Tuning a minibinder against a Heliobacterium HPt domain

The target was an HPt domain-containing protein from Heliobacterium, with this sequence: MGYSIEEAAAALTLAPEDLQDIFEAFFAEAAETLERCEPAIRNGDFAMLGELVHDLKGSASNLRMEQVRELAYQLELAAKEGNMEKIQTDFSKLSLEVVRLKEQIQRYYE

The starting binder had 73 residues: ARKRLKRLALRILRGMPPAEDRGSEPAPPPFYVELHTVLKVLADYRSGSLSEEEVEFHIEDIERKIREAAAAA

Predicted structure:
Amino acid sequence: MGYSIEEAAAALTLAPEDLQDIFEAFFAEAAETLERCEPAIRNGDFAMLGELVHDLKGSASNLRMEQVRELAYQLELAAKEGNMEKIQTDFSKLSLEVVRLKEQIQRYYE
Amino acid sequence: ARKRLKRLALRILRGMPPAEDRGSEPAPPPFYVELHTVLKVLADYRSGSLSEEEVEFHIEDIERKIREAAAAA
């Protein structure tokens, strides 16, 4: 099964209503982070890429967004390896999962 | 002000240990009080109970408390 907002809220000792504002901040920062990843990838700045996705991984972990965390972790590893093909693939997967999860969470609060 | 409060909450959350590391004990994570304070300030601002200036004061006060707690650790 997919991401559970109720389980994430319980893990933080919060109500789901309290998490809505945190989710809004997360997706705004994730979008900014992913936008910064694009030039880092184009320029081959794998150190910058790794730092950006490391931050995203940390936030996703504490929000229990396991798929985002895992994809960010894989991209971080690909950046350390300097594997451009893997970087491009994992970046696409991460970007799509962030969009998918944002839509799932938006539907929950509608 | 709402954007700054939401980003502050996320910053606090990043500094907390992952849920798996907190174990089964019901001890609150570090900065738990500050996280709930930020969420309370956001609710009060949203309801019209706080002005922009009051929210700015609360943000600065919360950030100071976090810095002081981190320095003491």

The target site was mostly helical. It included hydrophobic residues (Leu12, Leu14, Ile22, Ala25, Phe26, Leu63), acidic ones (Asp18, Asp21, Glu24, Glu29, Glu32, Asp55) and a largely polar stretch from His54 to Asn62. All structures and binding effects described here were predicted, not measured. Each round made substitutions in the baseline, the best binder up to that point. The first baseline had no reliably modelled position on the target.

In round 1, Lys6 to Ala and Met16 to Arg left predicted affinity about the same. Both sat in the binder's first helix. The variant, like the baseline, found no definite placement, so there were no contacts to compare. Neither substitution was kept.

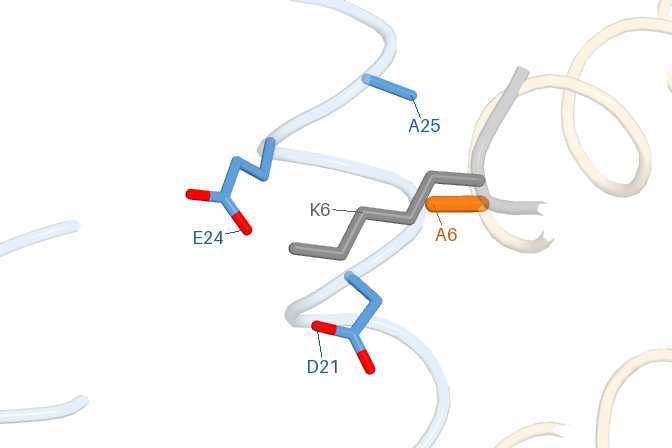
Lys6 to Ala near target Asp21, Glu24 and Ala25, with the old side chain gray, the new one orange and target residues blue. Dashes in these pictures mark polar contacts in a single prediction; the text follows the consensus of the predictions, so the two can differ.

Round 2 gave the binder Lys6 to Ala and Pro18 to Glu, and it was predicted to bind better. A defined complex appeared, with Ala6 against target Asp21 and Glu18 against target Ser61. Ala6 had not sufficed in round 1, so removing a helix-disrupting proline may have mattered. This became the baseline.

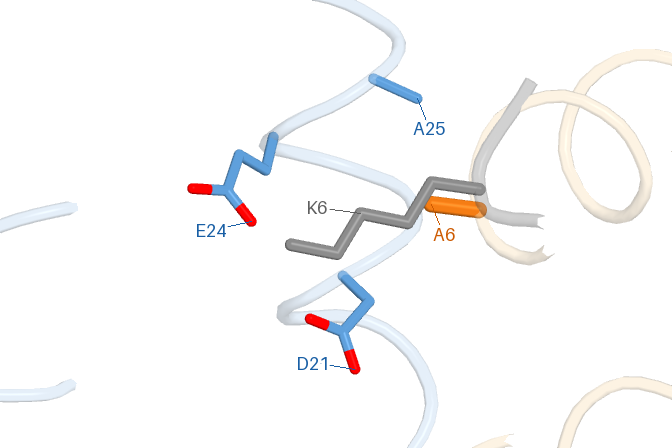
Lys6 to Ala beside target Asp21, Glu24 and Ala25.

The takeaway from round 3, Pro17 to Ile, was that predicted binding deteriorated. Pro17, in the first helix, had only grazed target Asn62, and with Ile the binder lost its reliable placement. A branched hydrophobic side chain may have fitted poorly against this polar surface.

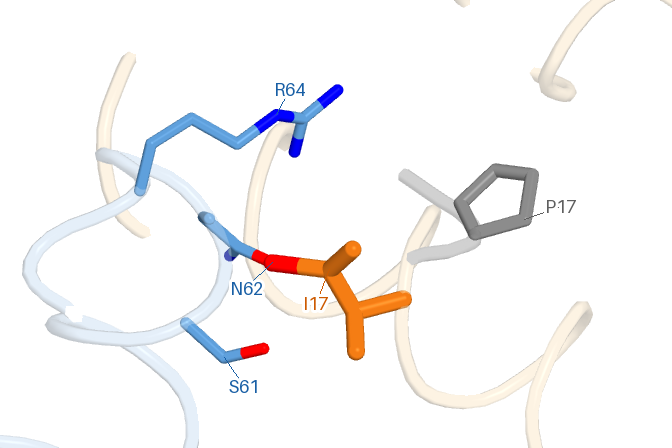
Pro17 to Ile near target Ser61, Asn62 and Arg64.

In round 4, Ala9 to Gly and Leu13 to Ala sharply decreased predicted affinity. Both original residues had rested on target Ile22, and the backbone of Leu13 had hydrogen-bonded to target Asn62. No dependable complex remained. Lost hydrophobic surface and a more flexible first helix were both plausible causes.

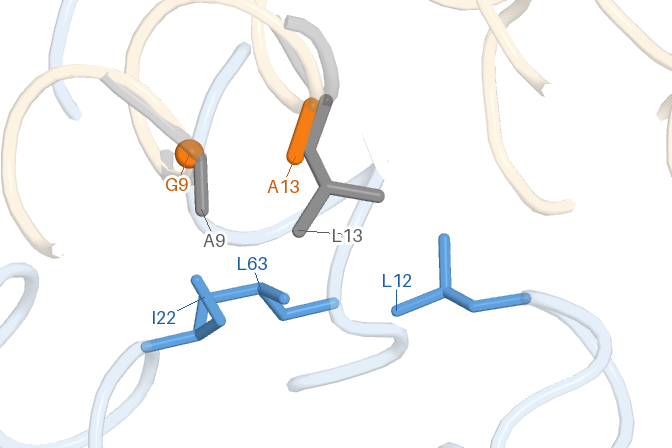
Leu13 to Ala and Ala9 to Gly near target Leu12, Ile22 and Leu63.

With Glu20 to Arg and Leu42 to Ile in round 5, the binder was expected to bind about as before. Position 20 had no stable target contact with either charge. In the second helix, Leu42 had leaned on target Asp21, which Ile only brushed. The baseline stayed.

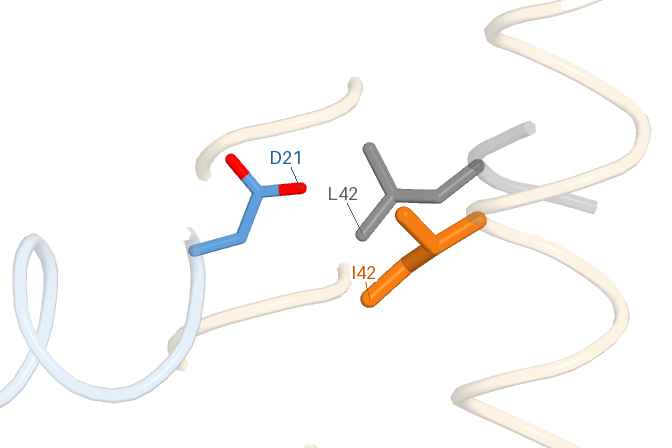
Leu42 to Ile beside target Asp21.

For Pro17 to Ser, Glu20 to Gln and Leu39 to Ala in round 6, predicted binding held steady. Ser17 settled against target Gly58, while Gln20 made no lasting contact. In the second helix, Leu39 had covered target Leu14 and Ile22, whereas Ala met target Asp18. Binder Arg14 gained contact with target Asp55, but binder Glu18 also approached that like charge. Gains and losses may have cancelled, and nothing was kept.

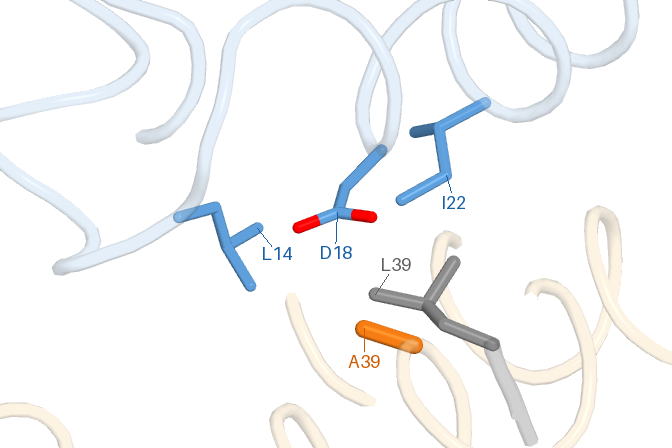
Leu39 to Ala near target Leu14, Asp18 and Ile22.

In round 7, Glu18 to Asp and Leu39 to Ala did little to computed affinity. The shorter Asp hydrogen-bonded to target Ser61, where Glu had simply packed. Ala39 again traded target Leu14 and Ile22 for Asp18, suggesting that a large side chain there was dispensable. The baseline was unchanged.

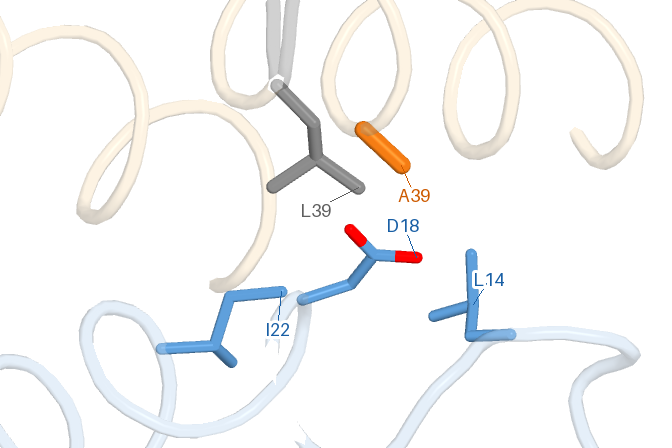
Leu39 to Ala with target Leu14, Asp18 and Ile22.

Given Ala9 to Leu, Leu10 to Phe and Glu18 to Gln in round 8, the binder was predicted to bind worse. Ala9 had touched target Ile22, Leu10 had lain across target Ala25, Phe26 and Glu29, and Glu18 had met target Ser61. The variant could not be placed with confidence, perhaps because two enlarged neighbours crowded the interface.

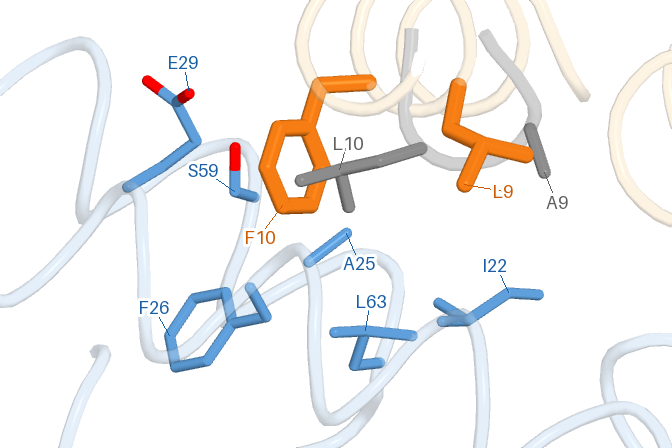
Leu10 to Phe and Ala9 to Leu near target Ile22, Ala25, Phe26 and Glu29.

Round 9 brought Leu10 to Val, Leu35 to Phe and Arg46 to Lys, and predicted binding improved greatly. Val10 kept target Ala25 and Phe26 but no longer reached Glu29. In the second helix, Phe35 lay on target Leu12 and Leu14, where Leu had made no steady contact, and Lys46 preserved the salt bridge to target Asp21.

Binder Leu13 and Arg14 gained contacts with target Ser59 and Asp55 respectively, while binder Ala9, Tyr32 and His36 lost packing. A smaller residue on one helix and a larger one on the other may have seated the binder better, though no substitution was tested alone. All three entered the baseline.

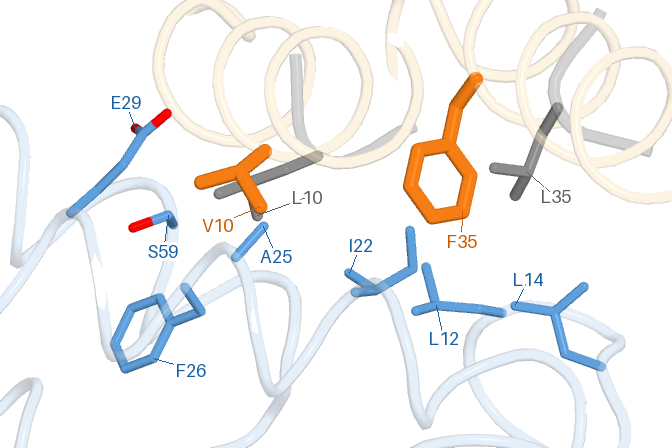
Leu10 to Val and Leu35 to Phe near target Leu12, Leu14, Ala25 and Phe26.

In round 10, Glu18 to Ile, Leu42 to Ile and Lys46 to Arg decreased predicted affinity. Glu18 had by now only skimmed target Lys57, and Ile packed on target Ser61 instead. Ile42 loosened the contact with target Asp21, while Arg46 kept the salt bridge to it. The contacts pointed to no single cause.

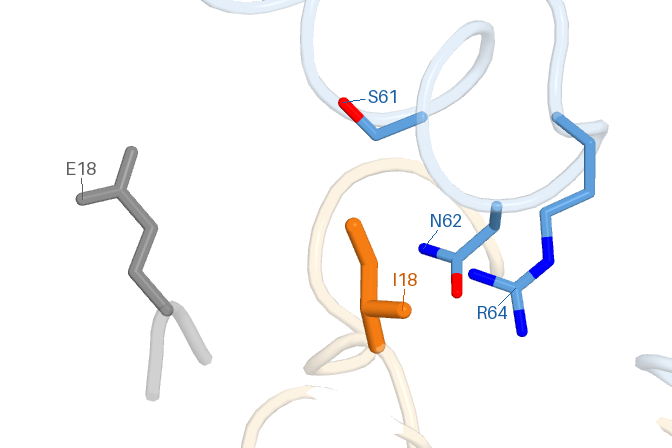
Glu18 to Ile near target Ser61, Asn62 and Arg64, with the old binder laid onto the new pose.

With Val10 to Ile and Lys46 to Arg in round 11, the binder was expected to bind worse. Ile10 added target Glu29 to its contacts and Arg46 still paired with target Asp21, but binder Leu13 came away from target Ser59. Extra bulk may have propped up the first helix, although Arg46, shared with round 10, could also have contributed.

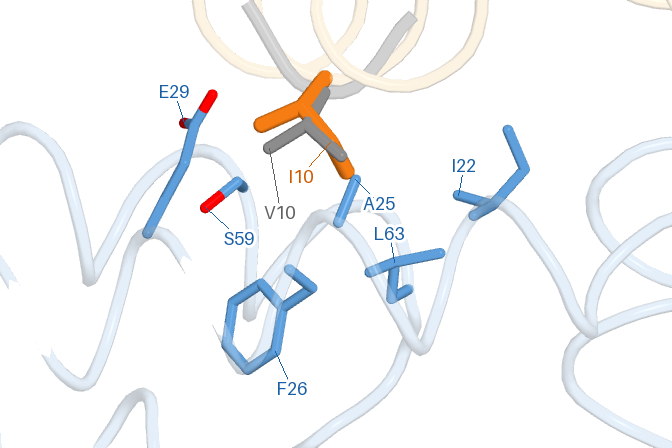
Val10 to Ile near target Ala25, Phe26, Glu29 and Ser59.

The takeaway for Glu18 to Asp and Glu60 to Ala in round 12 was little change in predicted binding. Asp18 exchanged a faint contact with target Lys57 for a hydrogen bond to target Ser61, again without evident benefit. Position 60, in the third helix, stayed off the interface. Neither was kept.

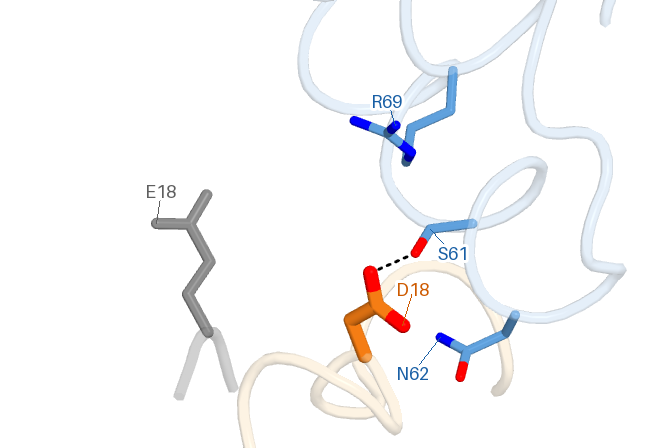
Glu18 to Asp near target Ser61, Asn62 and Arg69, with the old binder laid onto the new pose.

In round 13, Glu20 to Gln and Ala73 to Met increased predicted affinity. Neither position, one in the first helix and one at the chain's end, contacted the target steadily before or after. Binder Arg14, however, gained a salt bridge to target Asp55. Shedding a negative charge may have suited the acidic site, but the cause was unclear. Both joined the baseline.

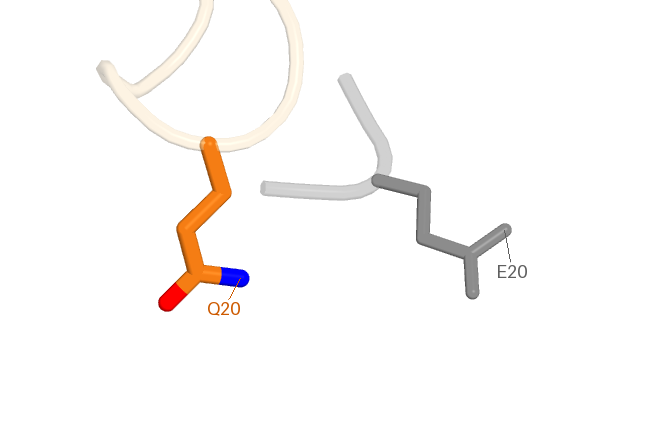
Glu20 to Gln, with the old binder laid onto the new pose and no target residue close enough to draw.

Given Leu13 to Tyr and Arg14 to Gln in round 14, the binder was predicted to bind far worse. Leu13 had nestled among target Leu12, Ser59, Asn62 and Leu63, and Arg14 had formed salt bridges with target Glu29 and Asp55. The variant had no credible placement. Tyr was probably too bulky, and Gln lacked the charge for those bridges.

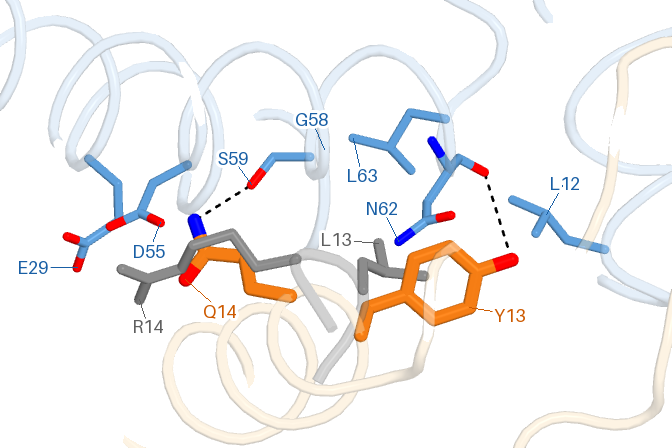
Leu13 to Tyr and Arg14 to Gln near target Leu12, Glu29, Asp55 and Leu63.

For Val10 to Glu, Leu13 to Lys and Arg14 to Tyr in round 15, predicted binding deteriorated severely. The defined complex disappeared. Charges replaced Val10, which had covered target Ala25 and Phe26, and the well-enclosed Leu13, while Tyr could not reproduce the salt bridges of Arg14. Burying charge is costly, but any of the three could have been responsible.

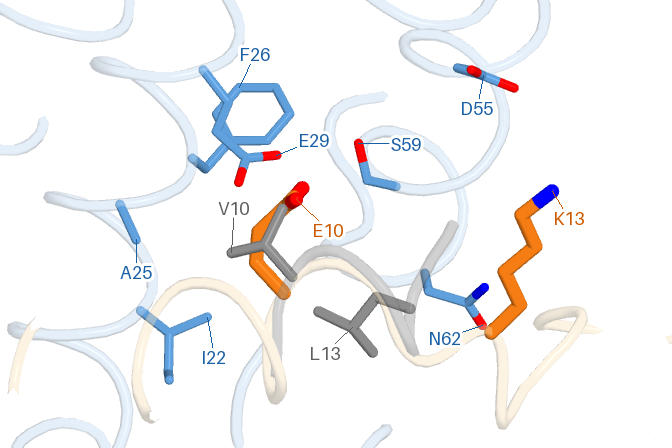
Leu13 to Lys and Val10 to Glu near target Ala25, Phe26, Ser59 and Asn62, with the variant laid onto the earlier design's pose.

In round 16, Ala6 to Ile, Val10 to Tyr and Pro17 to Gln greatly decreased predicted affinity. The binder shifted. Position 6 moved from target Asp21 to Ala25, Tyr10 left target Ala25 and Phe26 for Ile22, Ser59, Asn62 and Leu63, and Gln17 hydrogen-bonded to target Arg64. Despite other new contacts, binder Arg7 lost its salt bridge to target Glu29, and binder Arg2 its packing on target Asp21. The larger side chains probably pushed the helix out of register.

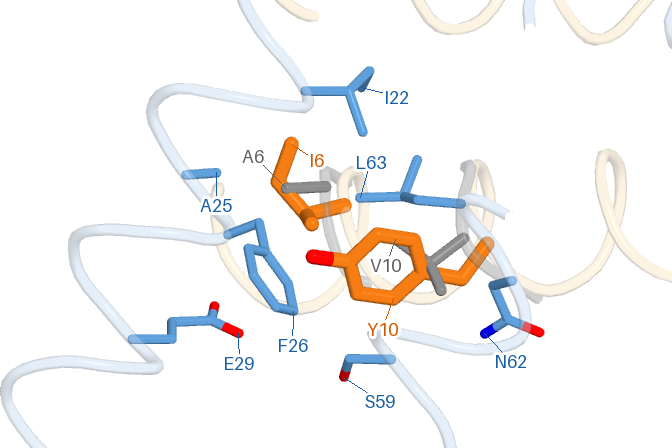
Val10 to Tyr and Ala6 to Ile near target Ile22, Ala25, Phe26 and Leu63, with the old binder laid onto the new pose.

With Pro17 to Gly and Ala43 to Arg in round 17, the binder was expected to bind better. Gly17 lightly touched target Gly58 as well as Asn62. In the second helix, Arg43 formed a salt bridge with target Asp18, where Ala had made no stable contact. This may have outweighed several losses, including the bridge from binder Arg14 to target Asp55. Both substitutions were carried forward.

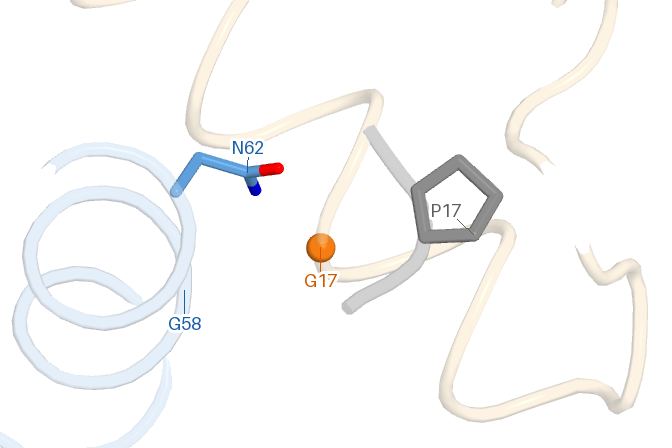
Pro17 to Gly beside target Gly58 and Asn62.

The takeaway for Pro29 to Ala in round 18 was that predicted binding improved. Neither residue held a contact with the target, so the effect was presumably indirect, perhaps through a steadier second helix. Binder Val10 gained contact with target Glu29, and binder Tyr32 lost a hydrogen bond to target Thr13. This became the baseline.

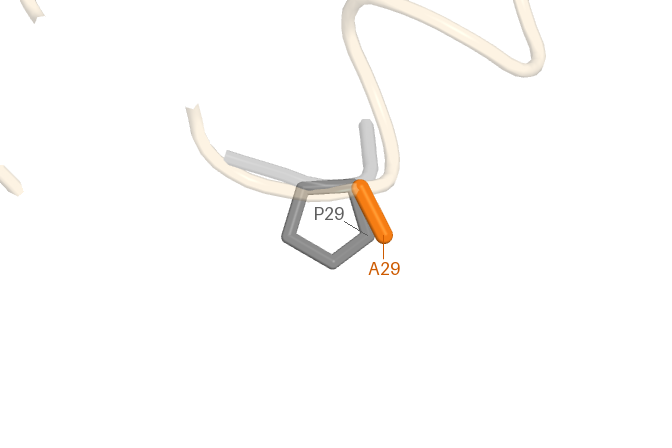
Pro29 to Ala, with no target residue close enough to draw.

In round 19, Tyr32 to Phe and His36 to Leu decreased predicted affinity. Phe32 gained packing on target Leu12, but Leu36 could not make the hydrogen bond from His36 to that residue's backbone. Binder Glu18 and Gln20 also lost hydrogen bonds to target His54 and Asn62 respectively, and Glu18 drew near the like-charged target Asp55. Added hydrophobic contact apparently did not repay these polar losses.

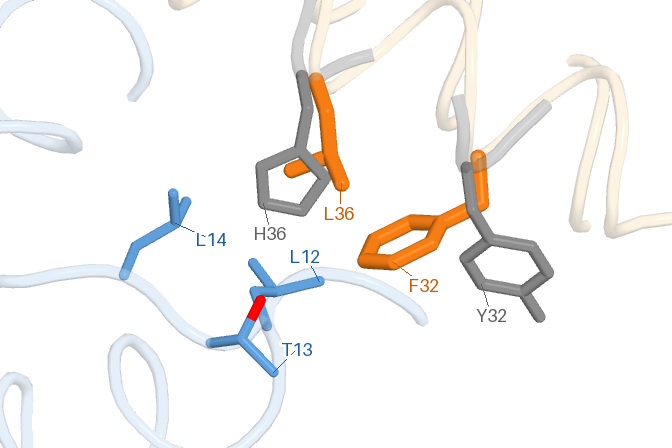
His36 to Leu and Tyr32 to Phe near target Leu12, Thr13 and Leu14.

The best design was therefore the round 18 binder, which had a confidently modelled interface and was predicted to bind far better than the start: ARKRLARLAVRILRGMGEAQDRGSEPAPAPFYVEFHTVLKVLRDYKSGSLSEEEVEFHIEDIERKIREAAAAM

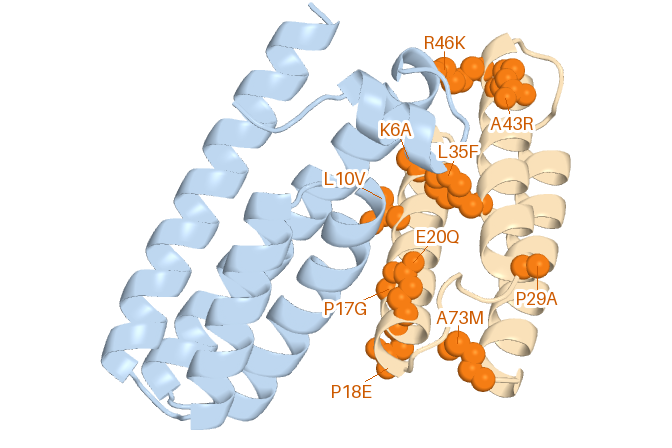
The final complex, with the target pale blue, the binder pale orange and side chains that differ from the start as orange spheres.

Overall, the predictions favored a hydrophobic centre of carefully matched size. On the binder's first helix, that meant a small Ala6 against target Asp21, a compact Val10 on target Ala25, Phe26 and Glu29, and Leu13 against target Ser59, Asn62 and Leu63. On the second, Phe35 covered target Leu12 and Leu14, with the more tolerant Leu39 nearby.

Around this centre, they favored positive side chains facing the target's acids: binder Arg2 with Asp21 and Glu24, Arg7 with Glu29 and Glu32, Arg14 with Glu29, and Lys46 with Asp21. Binder His36 hydrogen-bonded to the target's Leu12 backbone, while binder Glu18, Gln20 and Asp21 supplied polar partners for target His54, Asn62 and Lys57.

The predictions argued against bulk or charge at binder position 10, replacing Leu13 or Arg14, a large hydrophobic residue at 17, and giving up the His36 hydrogen bond, though most of this evidence came from combined substitutions. They also favored removing helix prolines, even at position 29, outside the interface.